# A minibinder on the helix and strand face of an S24/S26 peptidase domain

The binder covered a surface where a short helix lies beside several strands, with greasy side chains in the middle and charged ones around the rim. That surface belongs to a peptidase S24/S26A/S26B/S26C domain-containing protein from unclassified Eubacteriales. All structures and binding effects here are computed estimates that only experiments could confirm.

Target sequence: MEKKQIPLAELWPLMKEQIELGKTVVFSPKGTSMLPLIRQNVDKVVLKKAPNKLKKYDLPLYLRKNGQFVLHRVVGIEKSGYVMCGDNQFEREHGIKNEQILALACGVYRENEYLSFDDKKYVNYCKKQVLKKRFYGVYIRIVRFASKIKHKITDKEK

Starting 72-residue minibinder: DEYIEELREILELYNEAANIIIELAKAGKTGWSFNMYGFELVVNFDDGSSIIVKSPEALRELLRELREEMRR

Here is the predicted structure of the unmutated complex.
């Protein structure tokens, strides 16, 4: 059944009220940038009040200067601000300031089960995701190199 | 105004219900699960039955049942 979609910009002020009362809010994020952790339209994310300072691997909801709401992982911290990247992406976003941070994800609800972000399995997932991105870059370079060698061999046999 | 206030009430009730269901799941009480389609909350039960909660009144009834289960 197709449902009326309400933009997050209209919902956020109401969600913020709940968070300021010390409550958590639950929502279903759109997009595939946080796969495999968060499946769009299926999984629910639990948001809480953000701390004054984020840590590496934190998953905040933040507001880009263009007004876009984004849920991506802190992969680094620089003098210019936080460095963000989606779990299903490789492009880094630099210069995200504390003022842009709206909330912090603290868990995911999937198929009658809740994964707390305090769980050691989740912490290990975060480390693995960051490492996986490094290896993907290396892997792509290796694949391109192997393809280059294959073309050289094929050309000589002609 | 009236739209925004209705939206606020629905969001508050939905959010409370979702959080209670999550707390029940943490406590091993998994007879409750849910999906959200727009503002329609679908609650599924272990016996295969389900309800579609479309109104603040229906959400308040659901919350009463969830709060009772929390206390058991």
């Amino acid at each position: 059944m197709e449902k009326k979609q309400i933009p997050l910009a209209e919902l956020w002020p109401l969600m913020k009220e709940q968070i300021e009362l010390g409550k958590t809010v639950v929502f279903s994020p759109k997009g595939t940038s946080m796969l495999p952790l968060i499946r769009q339209n299926v999984d629910k994310v639990v948001l809480k009040k953000a701390p004054n300072k984020l840590k590496k691997y934190d998953l905040p909801l933040y507001l880009r200067k263009n007004g876009q709401f984004v849920l991506h992982r802190v992969v680094g911290i620089e003098k210019s601000g936080y460095v963000m990247c989606g779990d299903n992406q490789f492009e880094r976003e630099h210069g995200i300031k504390n003022e842009q941070i709206l909330a912090l994800a603290c868990g995911v609800y999937r198929e009658n089960e809740y994964l707390s972000f305090d769980d050691k399995k989740y912490v290990n997932y975060c480390k693995k995701q960051v490492l996986k991105k490094r290896f993907y870059g290396v892997y792509i370079r290796i694949v391109r190199f192997a393809s280059k060698i294959k073309h050289k061999i094929t050309d000589k046999e002609k | 105004d009236e739209y925004i206030e209705e939206l606020r009430e629905i969001l508050e009730l939905y959010n409370e219900a979702a959080n209670i269901i999550i707390e029940l799941a943490k406590a091993g009480k998994t007879g409750w699960s849910f999906n959200m389609y727009g503002f329609e909350l679908v609650v599924n039960f272990d016996d295969g039955s389900s309800i579609i909660v479309k109104s603040p009144e229906a959400l308040r009834e659901l919350l009463r049942e969830l709060r009772e289960e929390m206390r058991r």

Each design was made from the current lead, initially the starting sequence, and compared with it. All mutations were in the binder.

## The first helix and its surroundings

The predicted outcome of alanine 18 to arginine for engagement of the target was a loss. Ala18 had rested against target Val26, and the variant could not be placed reliably. A long, charged side chain probably suited this greasy spot poorly.

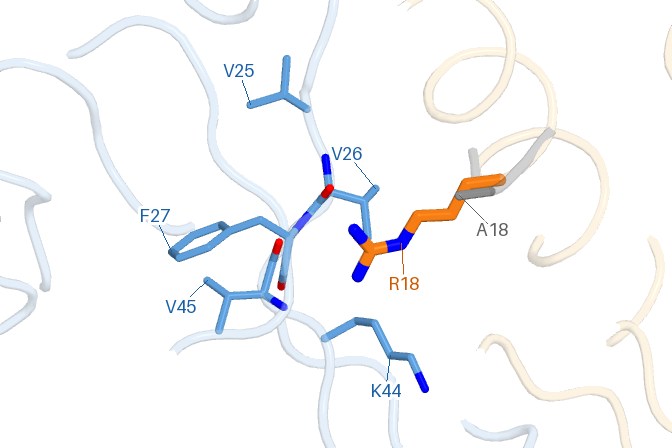
Alanine 18 to arginine, overlaid on the earlier pose near target Val26 and Lys44, with the old side chain gray, the new one orange and target residues blue. Throughout, dashed lines are the polar contacts of just the one model drawn; the text follows the consensus of the predictions, so the two can differ.

With glutamate 12 to lysine and phenylalanine 39 to arginine introduced, predicted affinity fell. Glu12 had sat near the like charge of target Glu17, and Phe39 had grazed target Ile6. The charge reversal looked attractive, but the binding mode became uncertain, and neither mutation could be blamed separately.

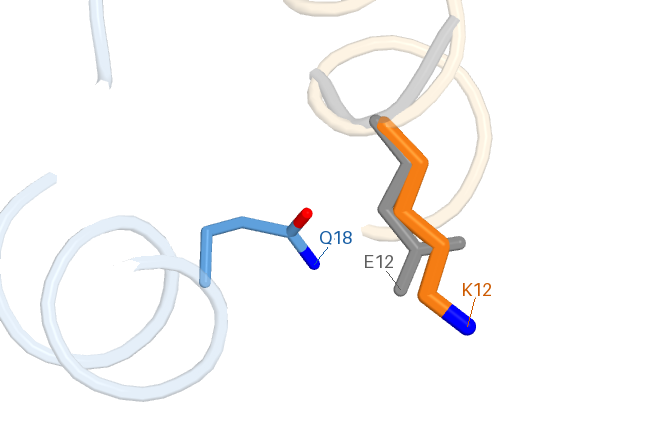
Glutamate 12 to lysine, with target Gln18.

The leucine 11 to tryptophan variant was predicted to associate with the target far more readily than the current lead. Leucine had reached only target Leu14, whereas the indole also met target Leu11, Met15, Gln18 and Val25. Filling this largely hydrophobic patch apparently outweighed losing the contact between binder Tyr37 and target Lys3. This design became the current lead.

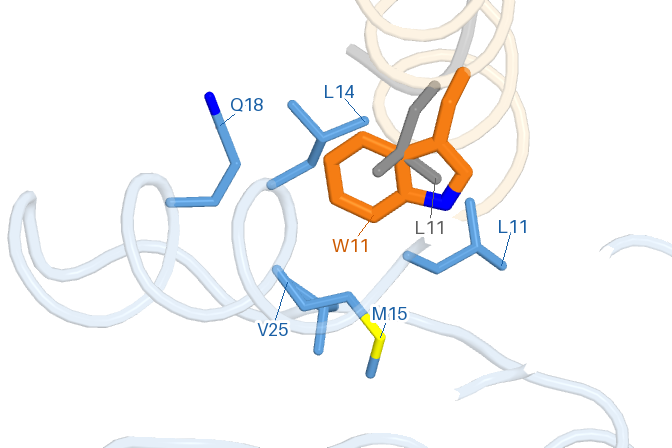
Leucine 11 to tryptophan, with target Leu11, Leu14, Met15, Gln18 and Val25.

## The strands and the middle of the helix

In the modelled complex, serine 33 to threonine, asparagine 35 to histidine and glutamate 40 to serine were together about affinity-neutral. Thr33 kept the contact with target Glu111, and His35 the hydrogen bond to target Lys44. Ser40 gave up a salt bridge to target Lys3, which binder Tyr37 touched again. The mutations were not kept.

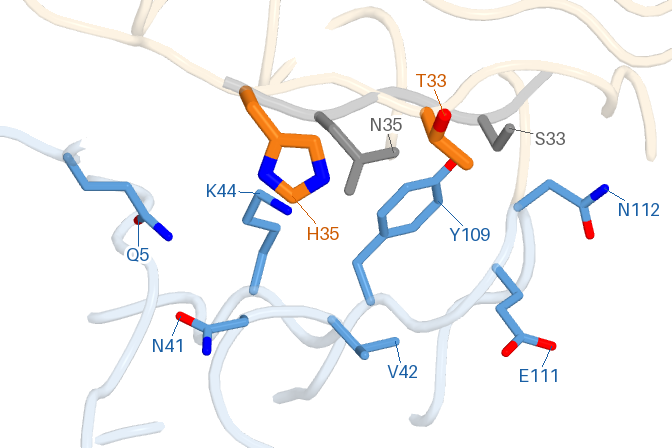
Asparagine 35 to histidine and serine 33 to threonine, with target Lys44 and Glu111.

According to the model, asparagine 15 to tyrosine, asparagine 35 to aspartate and glycine 38 to tryptophan likely diminished binding greatly. Asn15 had hydrogen-bonded to the backbone of target Thr24 and Val26, Asn35 had bonded to target Lys44, and Gly38 had skimmed target Lys4 and Ile6. No dependable complex emerged. Losing the Asn15 amide was one plausible cause among several.

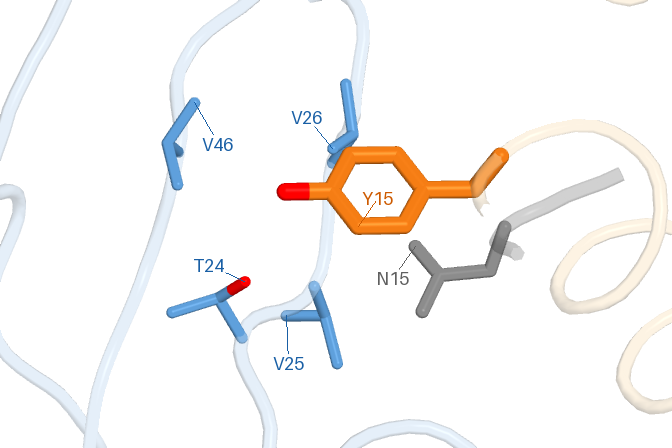
Asparagine 15 to tyrosine, overlaid on the earlier pose near target Thr24, Val25 and Val26.

The computed outcome of alanine 18 to tyrosine with isoleucine 22 to leucine was a large loss. Both original residues had touched target Val26, and Ile22 also met target Tyr109 and Tyr114. The variant's placement was unresolved. Together with the arginine result, this suggested little room at position 18, although Leu22 may have contributed.

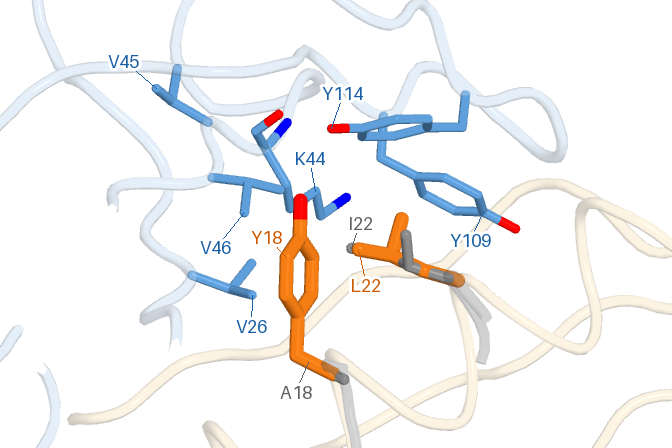
Isoleucine 22 to leucine and alanine 18 to tyrosine, overlaid on the earlier pose near target Val26, Tyr109 and Tyr114.

## Charges facing the target helix

With arginine 8 to tyrosine introduced, predicted affinity fell sharply. Arg8 had lain against target Leu14 and formed a salt bridge with target Glu17. The variant had no trustworthy pose, perhaps because a neutral ring could not replace that charge pairing.

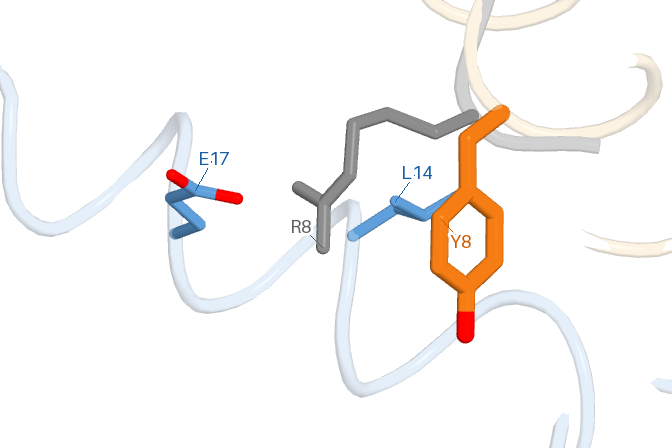
Arginine 8 to tyrosine, with target Leu14 and Glu17.

The glutamate 12 to glutamine variant was expected to associate less readily than the current lead. It removed the like charge near target Glu17, but Gln12 only brushed target Gln18. Binder Tyr37 regained target Lys3, while binder Leu7 lost target Ile6 and Leu11, and binder Ala25 lost target Tyr109. A shift in seating may have outweighed any electrostatic relief.

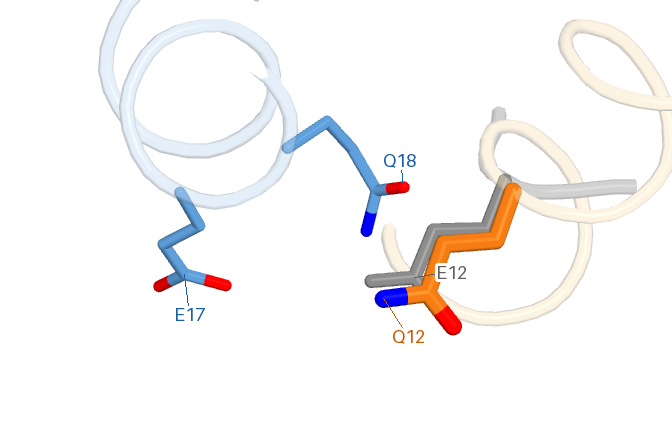
Glutamate 12 to glutamine, with target Glu17 and Gln18.

## Around target Thr24 and the binder's sheet

For the binder in complex with the target, asparagine 19 to histidine was computed to be affinity-enhancing. Histidine kept asparagine's hydrogen bonds to target Thr24, including its backbone, and laid its ring against target Thr24, Val25 and Val26. Binder Tyr37 also gained target Lys3 and Gln5. Adding surface while preserving polar bonds probably helped, and this design became the current lead.

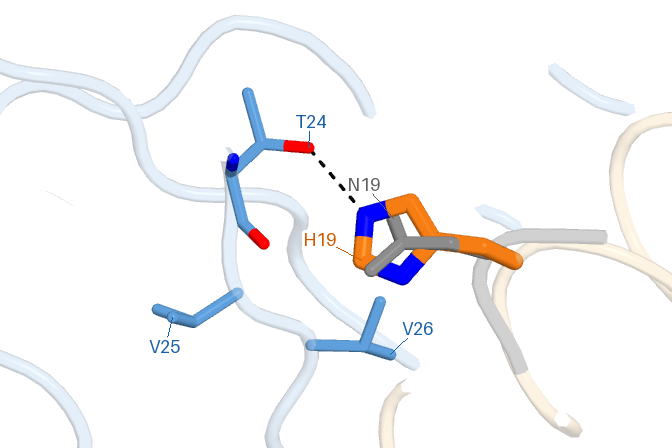
Asparagine 19 to histidine, with target Thr24, Val25 and Val26.

From what the model said, histidine 19 to glutamate with glutamate 40 to proline likely weakened binding severely. Glu40 had only grazed target Lys3, whereas His19 had bonded to target Thr24. No convincing arrangement was found. A carboxylate cannot donate hydrogen bonds as histidine does, but proline might also have distorted the binder's strand.

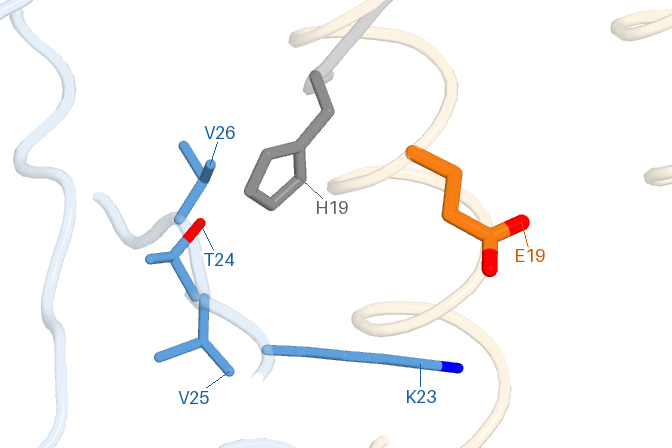
Histidine 19 to glutamate, overlaid on the earlier pose near target Thr24, Val25 and Val26.

The predicted outcome of isoleucine 52 to threonine was essentially no change. Neither side chain on the binder's third strand made lasting contact with the target, and the mutation was not kept.

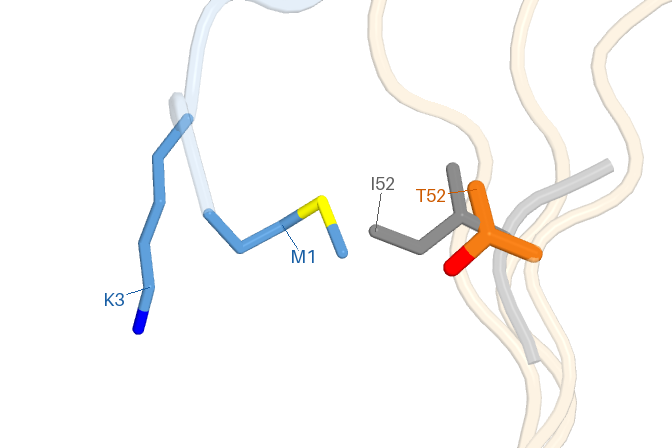
Isoleucine 52 to threonine, with target Met1 and Lys3.

## The binder's N-terminal turns

With isoleucine 10 to phenylalanine and tryptophan 11 to tyrosine introduced, modelled affinity rose. Position 10 stayed off the target. Tyr11 retained target Leu14 and Met15, gave up target Leu11, Gln18 and Val25, and hydrogen-bonded to the backbone of target Val26. Binder Asn15 lost target Val25, and binder His19 lost target Val26. The new bond may have repaid the lost packing, though Phe10 could have acted indirectly. Both mutations entered the current lead.

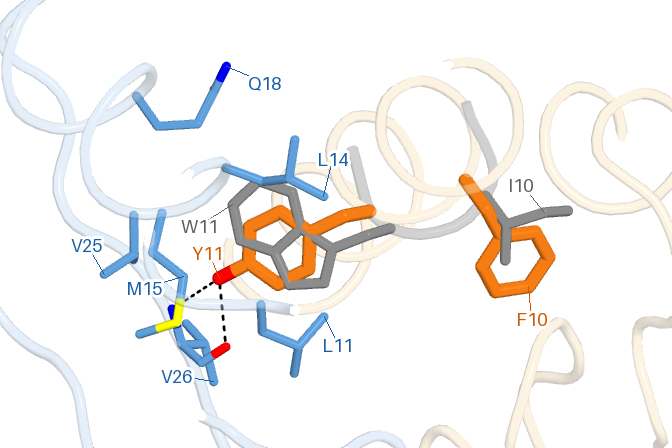
Tryptophan 11 to tyrosine and isoleucine 10 to phenylalanine, with target Leu14, Met15 and Val26.

The isoleucine 4 to methionine variant was predicted to associate about as readily as the current lead. Unlike isoleucine, methionine reached target Leu14, while binder Tyr3 gained target Glu10 and binder Asn15 regained target Val25. These additions brought no evident benefit, and the mutation was dropped.

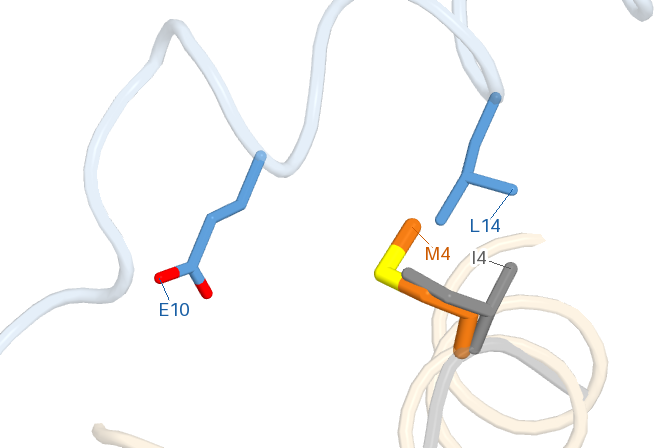
Isoleucine 4 to methionine, with target Glu10 and Leu14.

## The loops and the rim

In the modelled complex, glutamate 5 to aspartate, tryptophan 32 to tyrosine and phenylalanine 39 to methionine together enhanced affinity. Position 5 remained off the target, Tyr32 kept a backbone hydrogen bond to target Tyr109, and Met39 still only skimmed target Ile6. Binder Arg8 settled against target Glu17, and binder Asn15 against target Val25. The mutated residues' own contacts did not explain the gain. This design became the current lead.

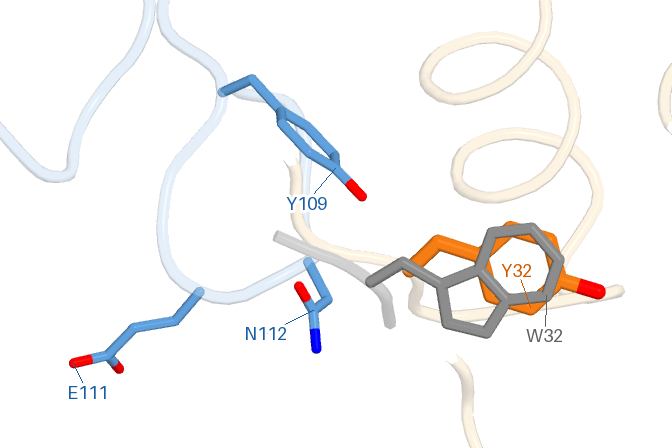
Tryptophan 32 to tyrosine, with target Tyr109, Glu111 and Asn112.

According to the model, serine 33 to glutamine with arginine 71 to alanine likely had little effect on binding. A glancing contact between position 33 and target Asn112 became a backbone hydrogen bond, binder Tyr14 gained target Val26, and position 71 stayed clear of the target. A bond at the rim may have competed with water. Neither mutation was kept.

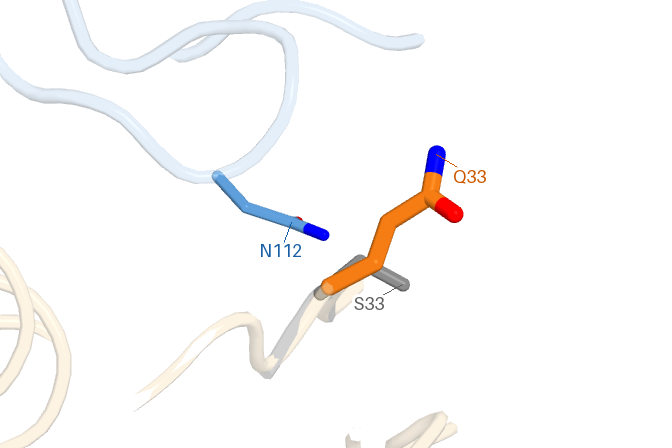
Serine 33 to glutamine, with target Asn112.

The computed outcome of leucine 7 to valine, isoleucine 21 to valine and glycine 31 to threonine was a large loss. Leu7 had nestled among target Ile6, Leu11 and Leu14, whereas Val7 merely brushed Ile6 and Leu14. Val21 still met target Tyr109, and Thr31 grazed only target Asn112, where glycine had also grazed Tyr109. Binder Tyr14 gained target Val26, but binder Arg8 lost its packing against target Glu17. Shortening Leu7 was the likeliest cause, though it was not tested alone.

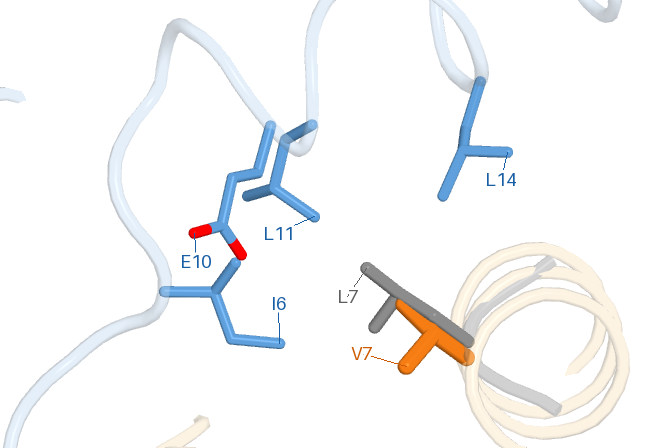
Leucine 7 to valine, with target Ile6, Leu11 and Leu14.

With isoleucine 4 to methionine, serine 33 to glutamine and alanine 58 to glutamate introduced, predicted affinity held roughly steady. Met4 again reached target Leu14, Gln33 leaned on target Asn112 and hydrogen-bonded to it, and position 58 stayed away from the target. Extra peripheral contacts again seemed to add little, and the current lead stood.

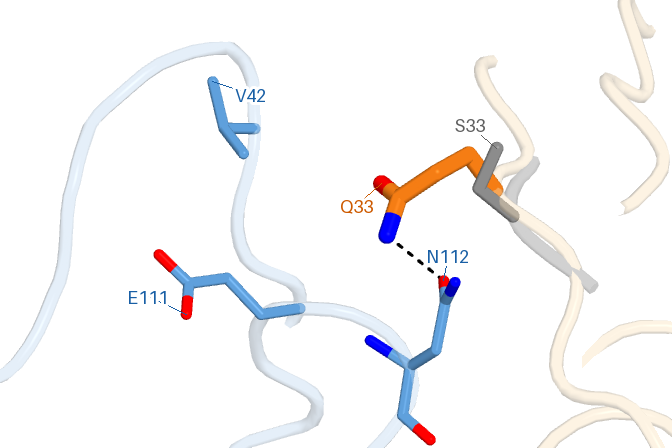
Serine 33 to glutamine, with target Val42, Glu111 and Asn112.

## The resulting interface

The best design carried Asp5, Phe10, Tyr11, His19, Tyr32 and Met39. It was predicted to bind far better than the start, with a confidently modelled interface.

Final sequence: DEYIDELREFYELYNEAAHIIIELAKAGKTGYSFNMYGMELVVNFDDGSSIIVKSPEALRELLRELREEMRR

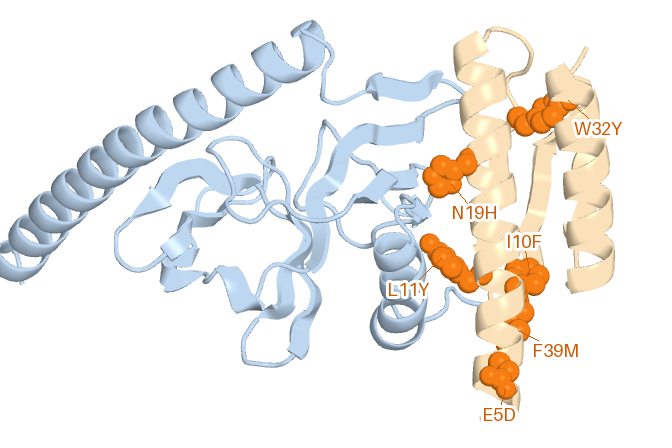
The whole final complex, with the target pale blue, the binder pale orange and side chains that differ from the start as orange spheres.

The predictions favored an aromatic at binder position 11, against target Leu14 and Met15, particularly tyrosine (tested alongside Phe10), which also bonded to the target Val26 backbone. They favored histidine at 19 for hydrogen bonding and packing at target Thr24, and arginine at 8 for pairing with target Glu17.

Combined mutations argued less directly for keeping a full-sized leucine at 7, an amide at 15 facing the target backbone, and a small residue at 18. Binder Ile21, Ile22 and Phe34 supplied hydrophobic cover for target Tyr109, while Phe34 and Asn35 hydrogen-bonded to target Lys44.

The predictions argued against bulk at 18, shorter side chains in the hydrophobic patch, and sacrificing the polar bonds at 8, 15 or 19. Replacing Glu12 was also disfavored despite its apparent charge conflict, and added contacts at 4 and 33 offered no clear predicted gain.